# Fitting a nanobody to an EfeO-type cupredoxin-like domain

This site mixes acidic side chains and lysines with exposed hydrophobic groups and loop backbone. A binder has to cover the nonpolar surface while compensating the charged and polar groups for the water they lose. The target is an EfeO-type cupredoxin-like domain-containing protein from Pseudomonadota, and the binder is a nanobody.

Target sequence: MKKILFTILLVSLGISSKALAQKNQENNLNNEFTIQIKDHKFIPDKIEAKANQPLKLVIENLDNTIEEFESDDLKKEKLIGSGKKIILNIQPLKAGEYKFYGDFHQKTAQGKIIIK

Starting nanobody: EVQLVESGGGVVQPGGSLRLSCAASGFNFGLNRMYWYRQAAGIERELIASIGSDGDTFYVDSVKGRFTISRDNSENTMYLQMNSLRAEDTGLYYCAKKKKRSGDLTDGPGANAYWGQGTLVTVSS

Every structure and effect on binding here is a computed estimate, presumably reasonable but never measured. Numbering is sequential along each chain and follows no antibody scheme. Each round applies swaps to the reference, the best nanobody so far.

## Round 1: p.Tyr35Lys and p.Phe58Trp

Binder Tyr35 in CDR1 hydrogen-bonds to target Glu68 and Glu77, while Phe58 in CDR2 rests against target Ile66, Leu79 and Gly81. Introduced into the reference, the swaps produce a predicted loss in binding and are dropped.

Lys35 forms a salt bridge with target Glu68, but binder Lys98 loses its bridges to Glu68 and Glu77, so the lysines may be competing. Trp58 also misses target Gly81. Either swap could be responsible.

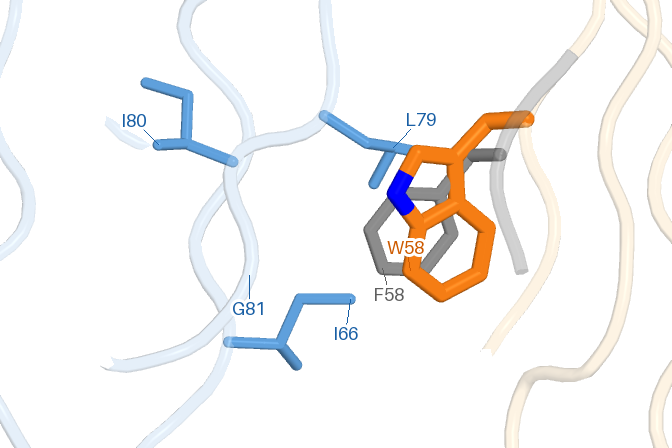
The p.Phe58Trp swap beside target Ile66, Leu79, Ile80 and Gly81, with the old side chain gray, the new one orange and target residues blue. Here and below, any dashes link polar atoms that lie close in one sampled model; only those that persist from model to model count as bonds in the text.

## Round 2: p.Tyr35Lys and p.Gly108Val

The Tyr35 swap now accompanies one at Gly108 in CDR3, which makes backbone hydrogen bonds with target Asp103 and Phe104. The variant's modelled grip loosens, and the reference stands.

Lys35 again pairs with target Glu68 as binder Lys98 lets go. Val108 holds no steady contact, and binder Thr106 loses its backbone bond to target Gln106. A branched side chain may distort a turn suited to glycine, although its share of the loss is unknown.

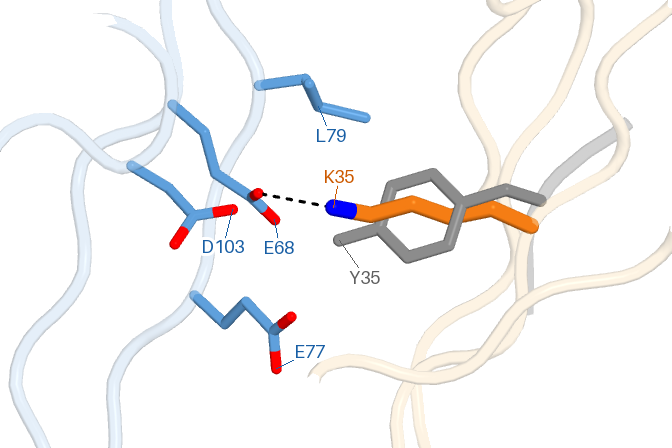
The p.Tyr35Lys swap with target Glu68, Glu77, Leu79 and Asp103.

## Round 3: p.Arg33Glu and p.Phe58Thr

Arg33 in CDR1 lies against target Glu77 and hydrogen-bonds to its backbone. Binder Phe58 covers target Ile66, Leu79 and Gly81. By prediction, this variant may well bind far less tightly than the reference, so it is discarded.

The nanobody cannot be placed reliably, leaving new contacts unknown. Plausibly, Glu33 repels target Glu77 while threonine is too small to replace the aromatic ring.

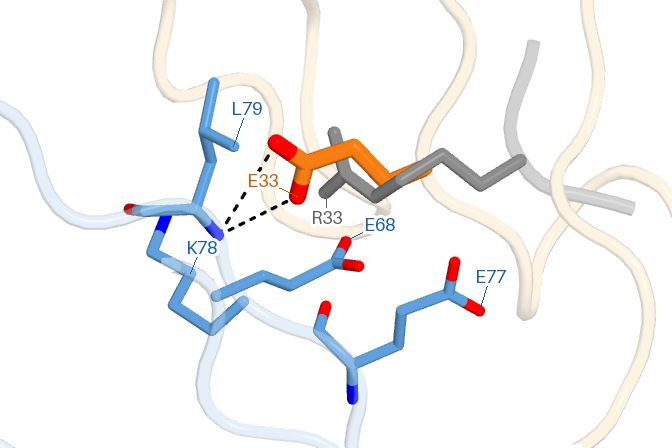
The p.Arg33Glu swap with target Glu68, Glu77, Lys78 and Leu79.

## Round 4: p.Lys98Asn

Lys98 in CDR3 forms salt bridges with target Glu68, Glu70, Glu77 and Asp103. The swap makes computed binding weaker and is not kept.

Asn98 manages only a hydrogen bond to target Asp103, and binder Thr106 loses its backbone bond to target Gln106. A short, neutral amide probably lacks both the reach and the charge to serve this acidic cluster.

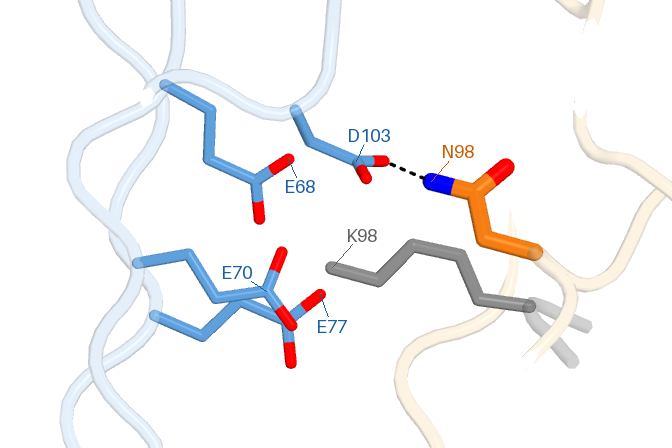
The p.Lys98Asn swap with target Glu68, Glu70, Glu77 and Asp103.

## Round 5: p.Asp104Ile and p.Thr106Val

In CDR3, Asp104 only grazes target Gln106, while Thr106 bonds to it backbone to backbone. Swap in this pair and the nanobody ends up a stronger predicted binder, which becomes the reference.

Both positions keep their contacts, and binder Arg33 loses its hydrogen bond to target Glu77, so contacts do not explain the gain. Removing a negative charge facing an acid-rich site might help, but neither swap is tested alone.

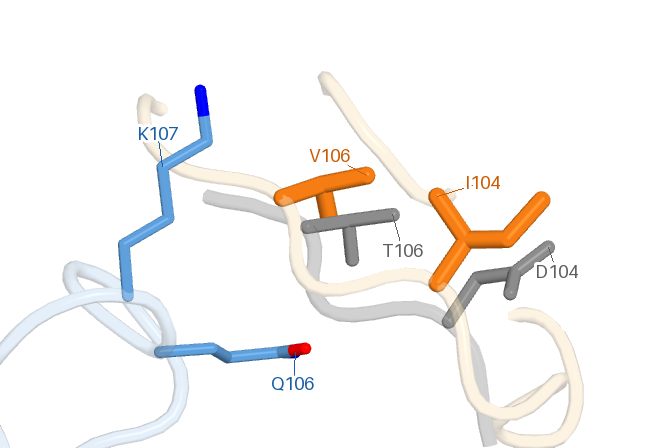
The p.Asp104Ile and p.Thr106Val swaps with target Gln106 and Lys107.

## Round 6: p.Gly30Ser

Gly30 in CDR1 has no lasting contact with the target. Carrying serine there, the binder is expected to attach with about equal firmness, and the reference is unchanged.

Ser30 finds no partner either, which suggests room for a small side chain but little use for it.

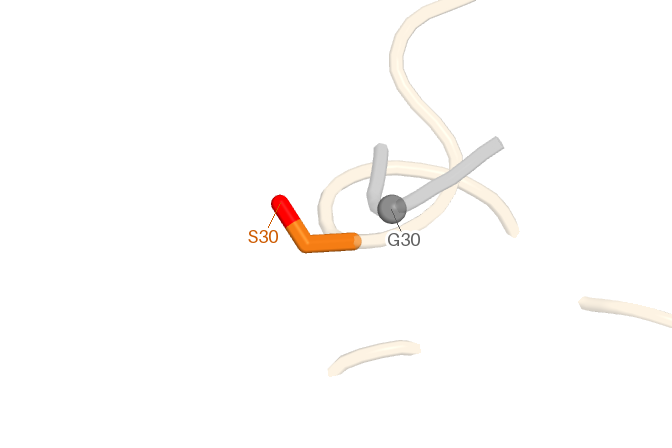
The p.Gly30Ser swap, with no target residue close enough to draw.

## Round 7: p.Ser102Thr and p.Ala113Glu

Neither Ser102 nor Ala113, both in CDR3, steadily touches the target. Introduced into the reference, the swaps produce essentially no net change in predicted binding and are left behind.

Thr102 and Glu113 also stay clear of the target, so solvent presumably accommodates the added bulk and charge.

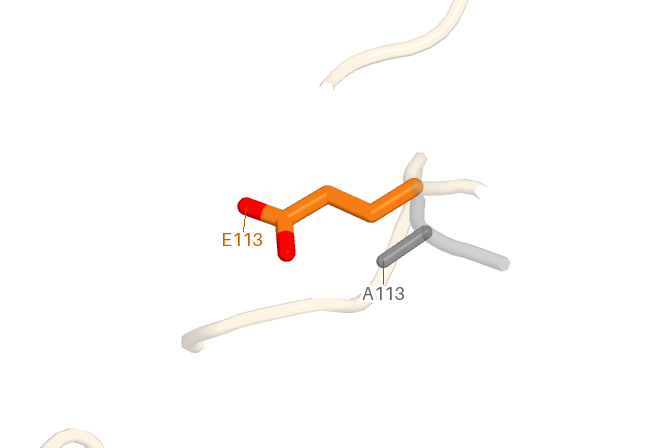
The p.Ala113Glu swap, with no target residue in drawing range.

## Round 8: p.Thr57Ile and p.Ile104Leu

Thr57 in CDR2 has no stable target partner, and Ile104 in CDR3 just brushes target Gln106. The modelled grip neither tightens nor loosens appreciably, so the reference stays.

Ile57 remains unengaged, and Leu104 brushes the same glutamine. Exact side-chain shape seems to matter little for these swaps.

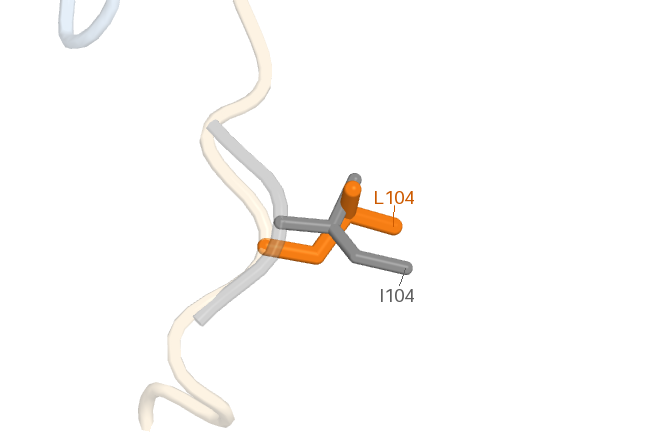
The p.Ile104Leu swap, with no target residue near enough to show.

## Round 9: p.Phe58Thr and p.Asp107Ser

Binder Phe58 sits on target Ile66, Leu79 and Gly81. Asp107 in CDR3 leans on target His105 and Lys107 and hydrogen-bonds to the backbone of Gln106 and Lys107. Taken as a pair, the swaps may well leave binding far less tight, according to the prediction, and both are dropped.

No trustworthy bound arrangement emerges. Round 3 shares both this result and p.Phe58Thr, which points toward the missing ring, although each partner swap also alters a contact residue.

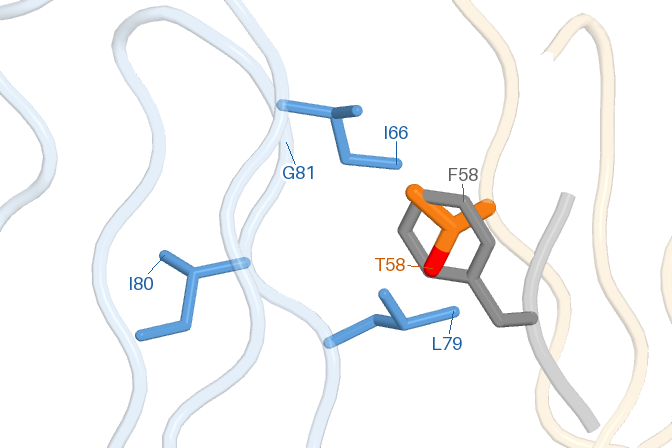
The p.Phe58Thr swap with target Ile66, Leu79, Ile80 and Gly81.

## Round 10: p.Thr57Glu

Binder Thr57 lies between the CDR2 contact residues Asp56 and Phe58, with no steady contact of its own. The swap makes predicted binding stronger and joins the reference.

Glu57 gains no steady contact to account for this. Since isoleucine here accompanies no change in round 8, charge may matter, perhaps through longer-range attraction to target Lys78.

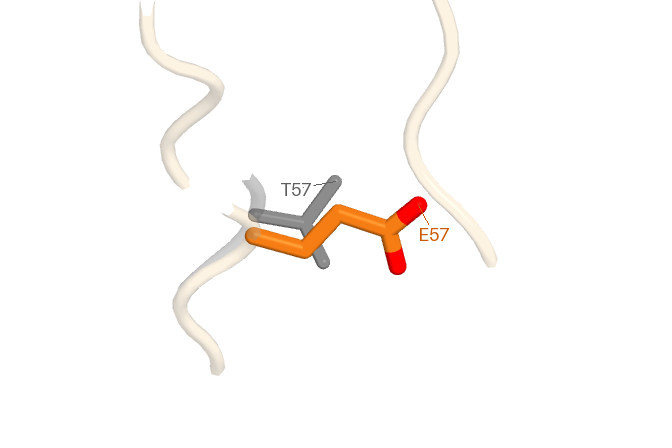
The p.Thr57Glu swap, with no target residue close enough to draw.

## Round 11: p.Lys100Pro and p.Ala113Ser

Lys100 and Ala113 in CDR3 both lack a regular target partner. With these swaps in, the nanobody ends up a stronger binder by computation, and both carry forward.

Pro100 and Ser113 are equally unengaged, so contacts offer no explanation. Proline might stiffen the loop in its bound shape, but serine could also contribute.

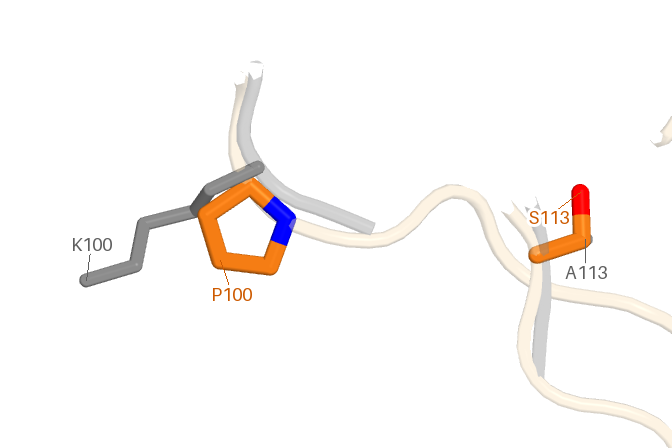
The p.Lys100Pro and p.Ala113Ser swaps, with no target residue in drawing range.

## Round 12: p.Asp107Pro and p.Gly108Leu

Binder Asp107 holds the target loop from His105 to Lys107, and binder Gly108 bonds to the backbone of target Phe104. Carrying these swaps, the binder is expected to attach far less firmly, and the reference stands.

Neither new residue keeps a steady contact, and binder Val106 loses its bond to target Gln106. Proline lacks aspartate's carboxylate, and both swaps restrict the backbone, which probably spoils the fit between the loops.

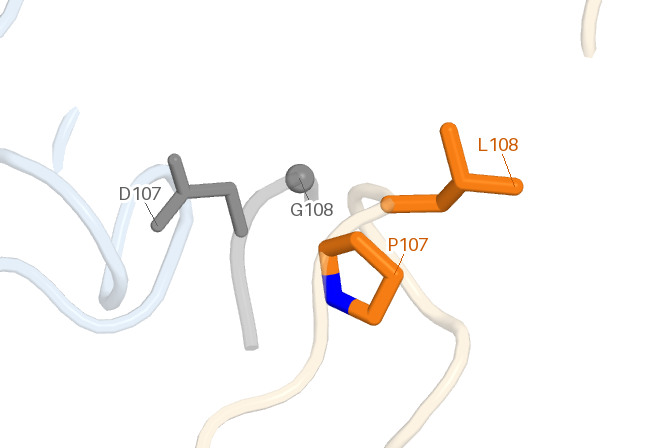
The p.Asp107Pro and p.Gly108Leu swaps, with the old binder laid onto the new pose and no target residue near enough to show.

## Round 13: p.Lys98Arg and p.Asp107Gln

Binder Lys98 bridges the target's acidic cluster, while binder Asp107 bonds to the backbone of target Gln106 and Lys107. Introduced into the reference, the pair produces a loss in modelled binding and is dropped.

Arg98 engages target Asp103 and Phe104 but no longer bridges the glutamates. Gln107 stays against target His105 and Lys107 without the hydrogen bonds. Geometry appears to matter at both positions, though their effects cannot be separated.

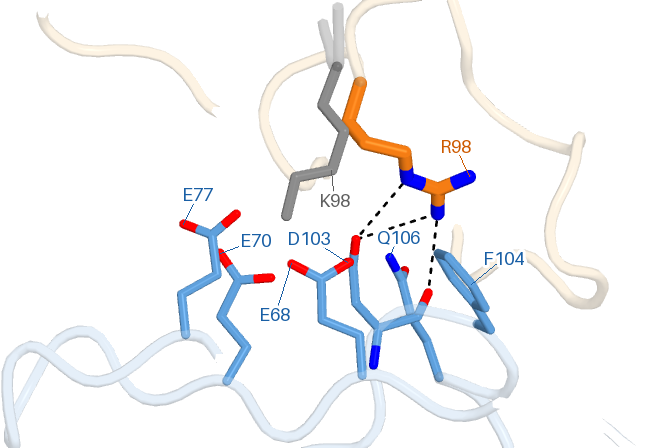
The p.Lys98Arg swap with target Glu68, Glu70, Glu77, Asp103, Phe104 and Gln106.

## Round 14: p.Tyr35Leu and p.Gly108Ile

Binder Tyr35 hydrogen-bonds to target Glu68 and Glu77, and binder Gly108 to the backbone of target Phe104. The predicted grip loosens greatly, so neither swap is kept.

Both positions disengage, and binder Arg33 comes away from target Glu77 and Leu79. Leucine has no hydroxyl for the glutamates, and isoleucine may strain the CDR3 turn, so two parts of the interface probably suffer at once.

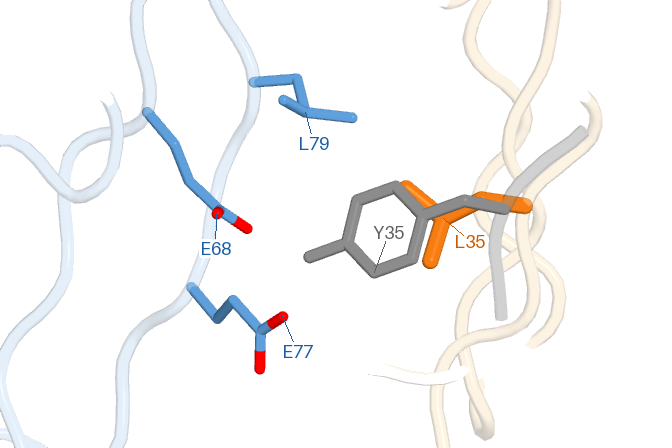
The p.Tyr35Leu swap with target Glu68, Glu77 and Leu79.

## Round 15: p.Gly108Leu and p.Pro109Gln

In CDR3, Gly108 bonds to the backbone of target Phe104, and Pro109 nestles against the same residue. As modelled, this variant may well bind much less tightly than the reference, and it is set aside.

Leu108 and Gln109 merely skim the target loop, and binder Asp107 loses its bond to target Lys107. The glycine-proline pair likely shapes a close approach that these larger residues cannot reproduce.

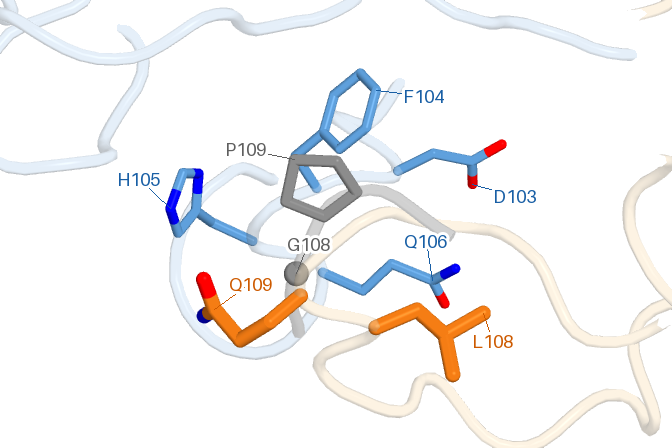
The p.Gly108Leu and p.Pro109Gln swaps with target Asp103, Phe104, His105 and Gln106.

## Round 16: p.Gly30Ser and p.Ser113Asp

Gly30 in CDR1 and Ser113 in CDR3 make no sustained target contact. Together, the swaps make computed binding weaker, and the reference stays.

Neither new residue engages the target, but binder Pro109 loses contact with target Phe104. Round 6 tolerates Ser30, so an indirect effect of Asp113 on CDR3 is plausible. Charge alone is a poor explanation, because round 7 tolerates Glu113.

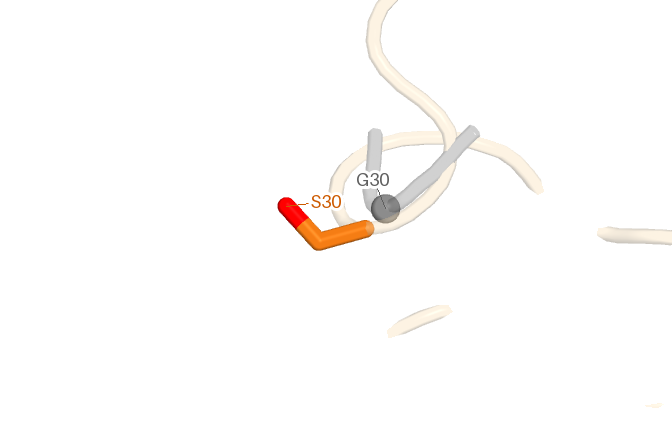
The p.Gly30Ser swap, with no target residue in drawing range.

## Round 17: p.Arg33Asn

Arg33 in CDR1 now lies against target Glu77 and Leu79. Swap in asparagine and the nanobody ends up a weaker predicted binder, so arginine stays.

Asn33 reaches only target Glu77. Binder Asp54 gains a salt bridge to target Lys78, while binder Asp56 loses its packing there. Arginine's length and its positive charge near the acids are probably both useful, consistent with round 3.

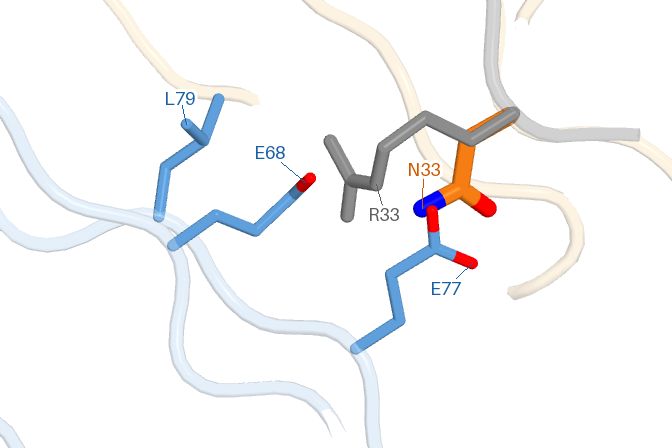
The p.Arg33Asn swap with target Glu68, Glu77 and Leu79.

## The resulting design

The best design is the round 11 reference, which carries p.Thr57Glu, p.Lys100Pro, p.Asp104Ile, p.Thr106Val and p.Ala113Ser. It is predicted to bind far better than the start, with a confidently modelled interface.

Final nanobody: EVQLVESGGGVVQPGGSLRLSCAASGFNFGLNRMYWYRQAAGIERELIASIGSDGDEFYVDSVKGRFTISRDNSENTMYLQMNSLRAEDTGLYYCAKKKPRSGILVDGPGANSYWGQGTLVTVSS

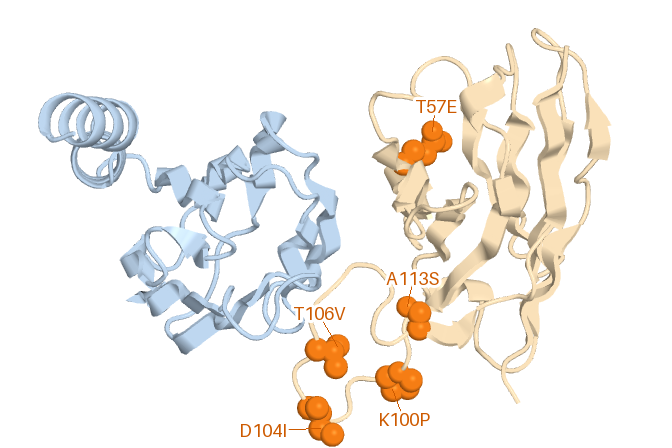
The final complex, with the target pale blue, the binder pale orange and side chains that differ from the start as orange spheres.

## What this target wants

At the target's acidic cluster, the predictions favor Lys98 for charge and reach, Tyr35 for hydrogen bonding, and the long, positive Arg33 alongside. They favor an aromatic Phe58 over target Ile66 and Leu79. Against the target loop from Phe104 to Lys107, they favor a short hydrogen-bond acceptor at binder Asp107, followed by the compact Gly108 and Pro109. Single swaps support Lys98 and Arg33, while the other preferences rest on paired swaps.

Untested contacts complete the modelled interface. Binder Leu47 and Leu105 supply packing, and binder Asp56, Asp61 and Arg101 pair with target Lys78, Lys84 and Asp72, respectively.

The predictions disfavor bulk at binder position 108, a small polar residue at 58, loss of the tyrosine at 35, and relying on positive charge alone at 98. They favor preserving this core and exploring CDR side chains with little direct target contact, where all the gains here arise, although such swaps can also be neutral or harmful.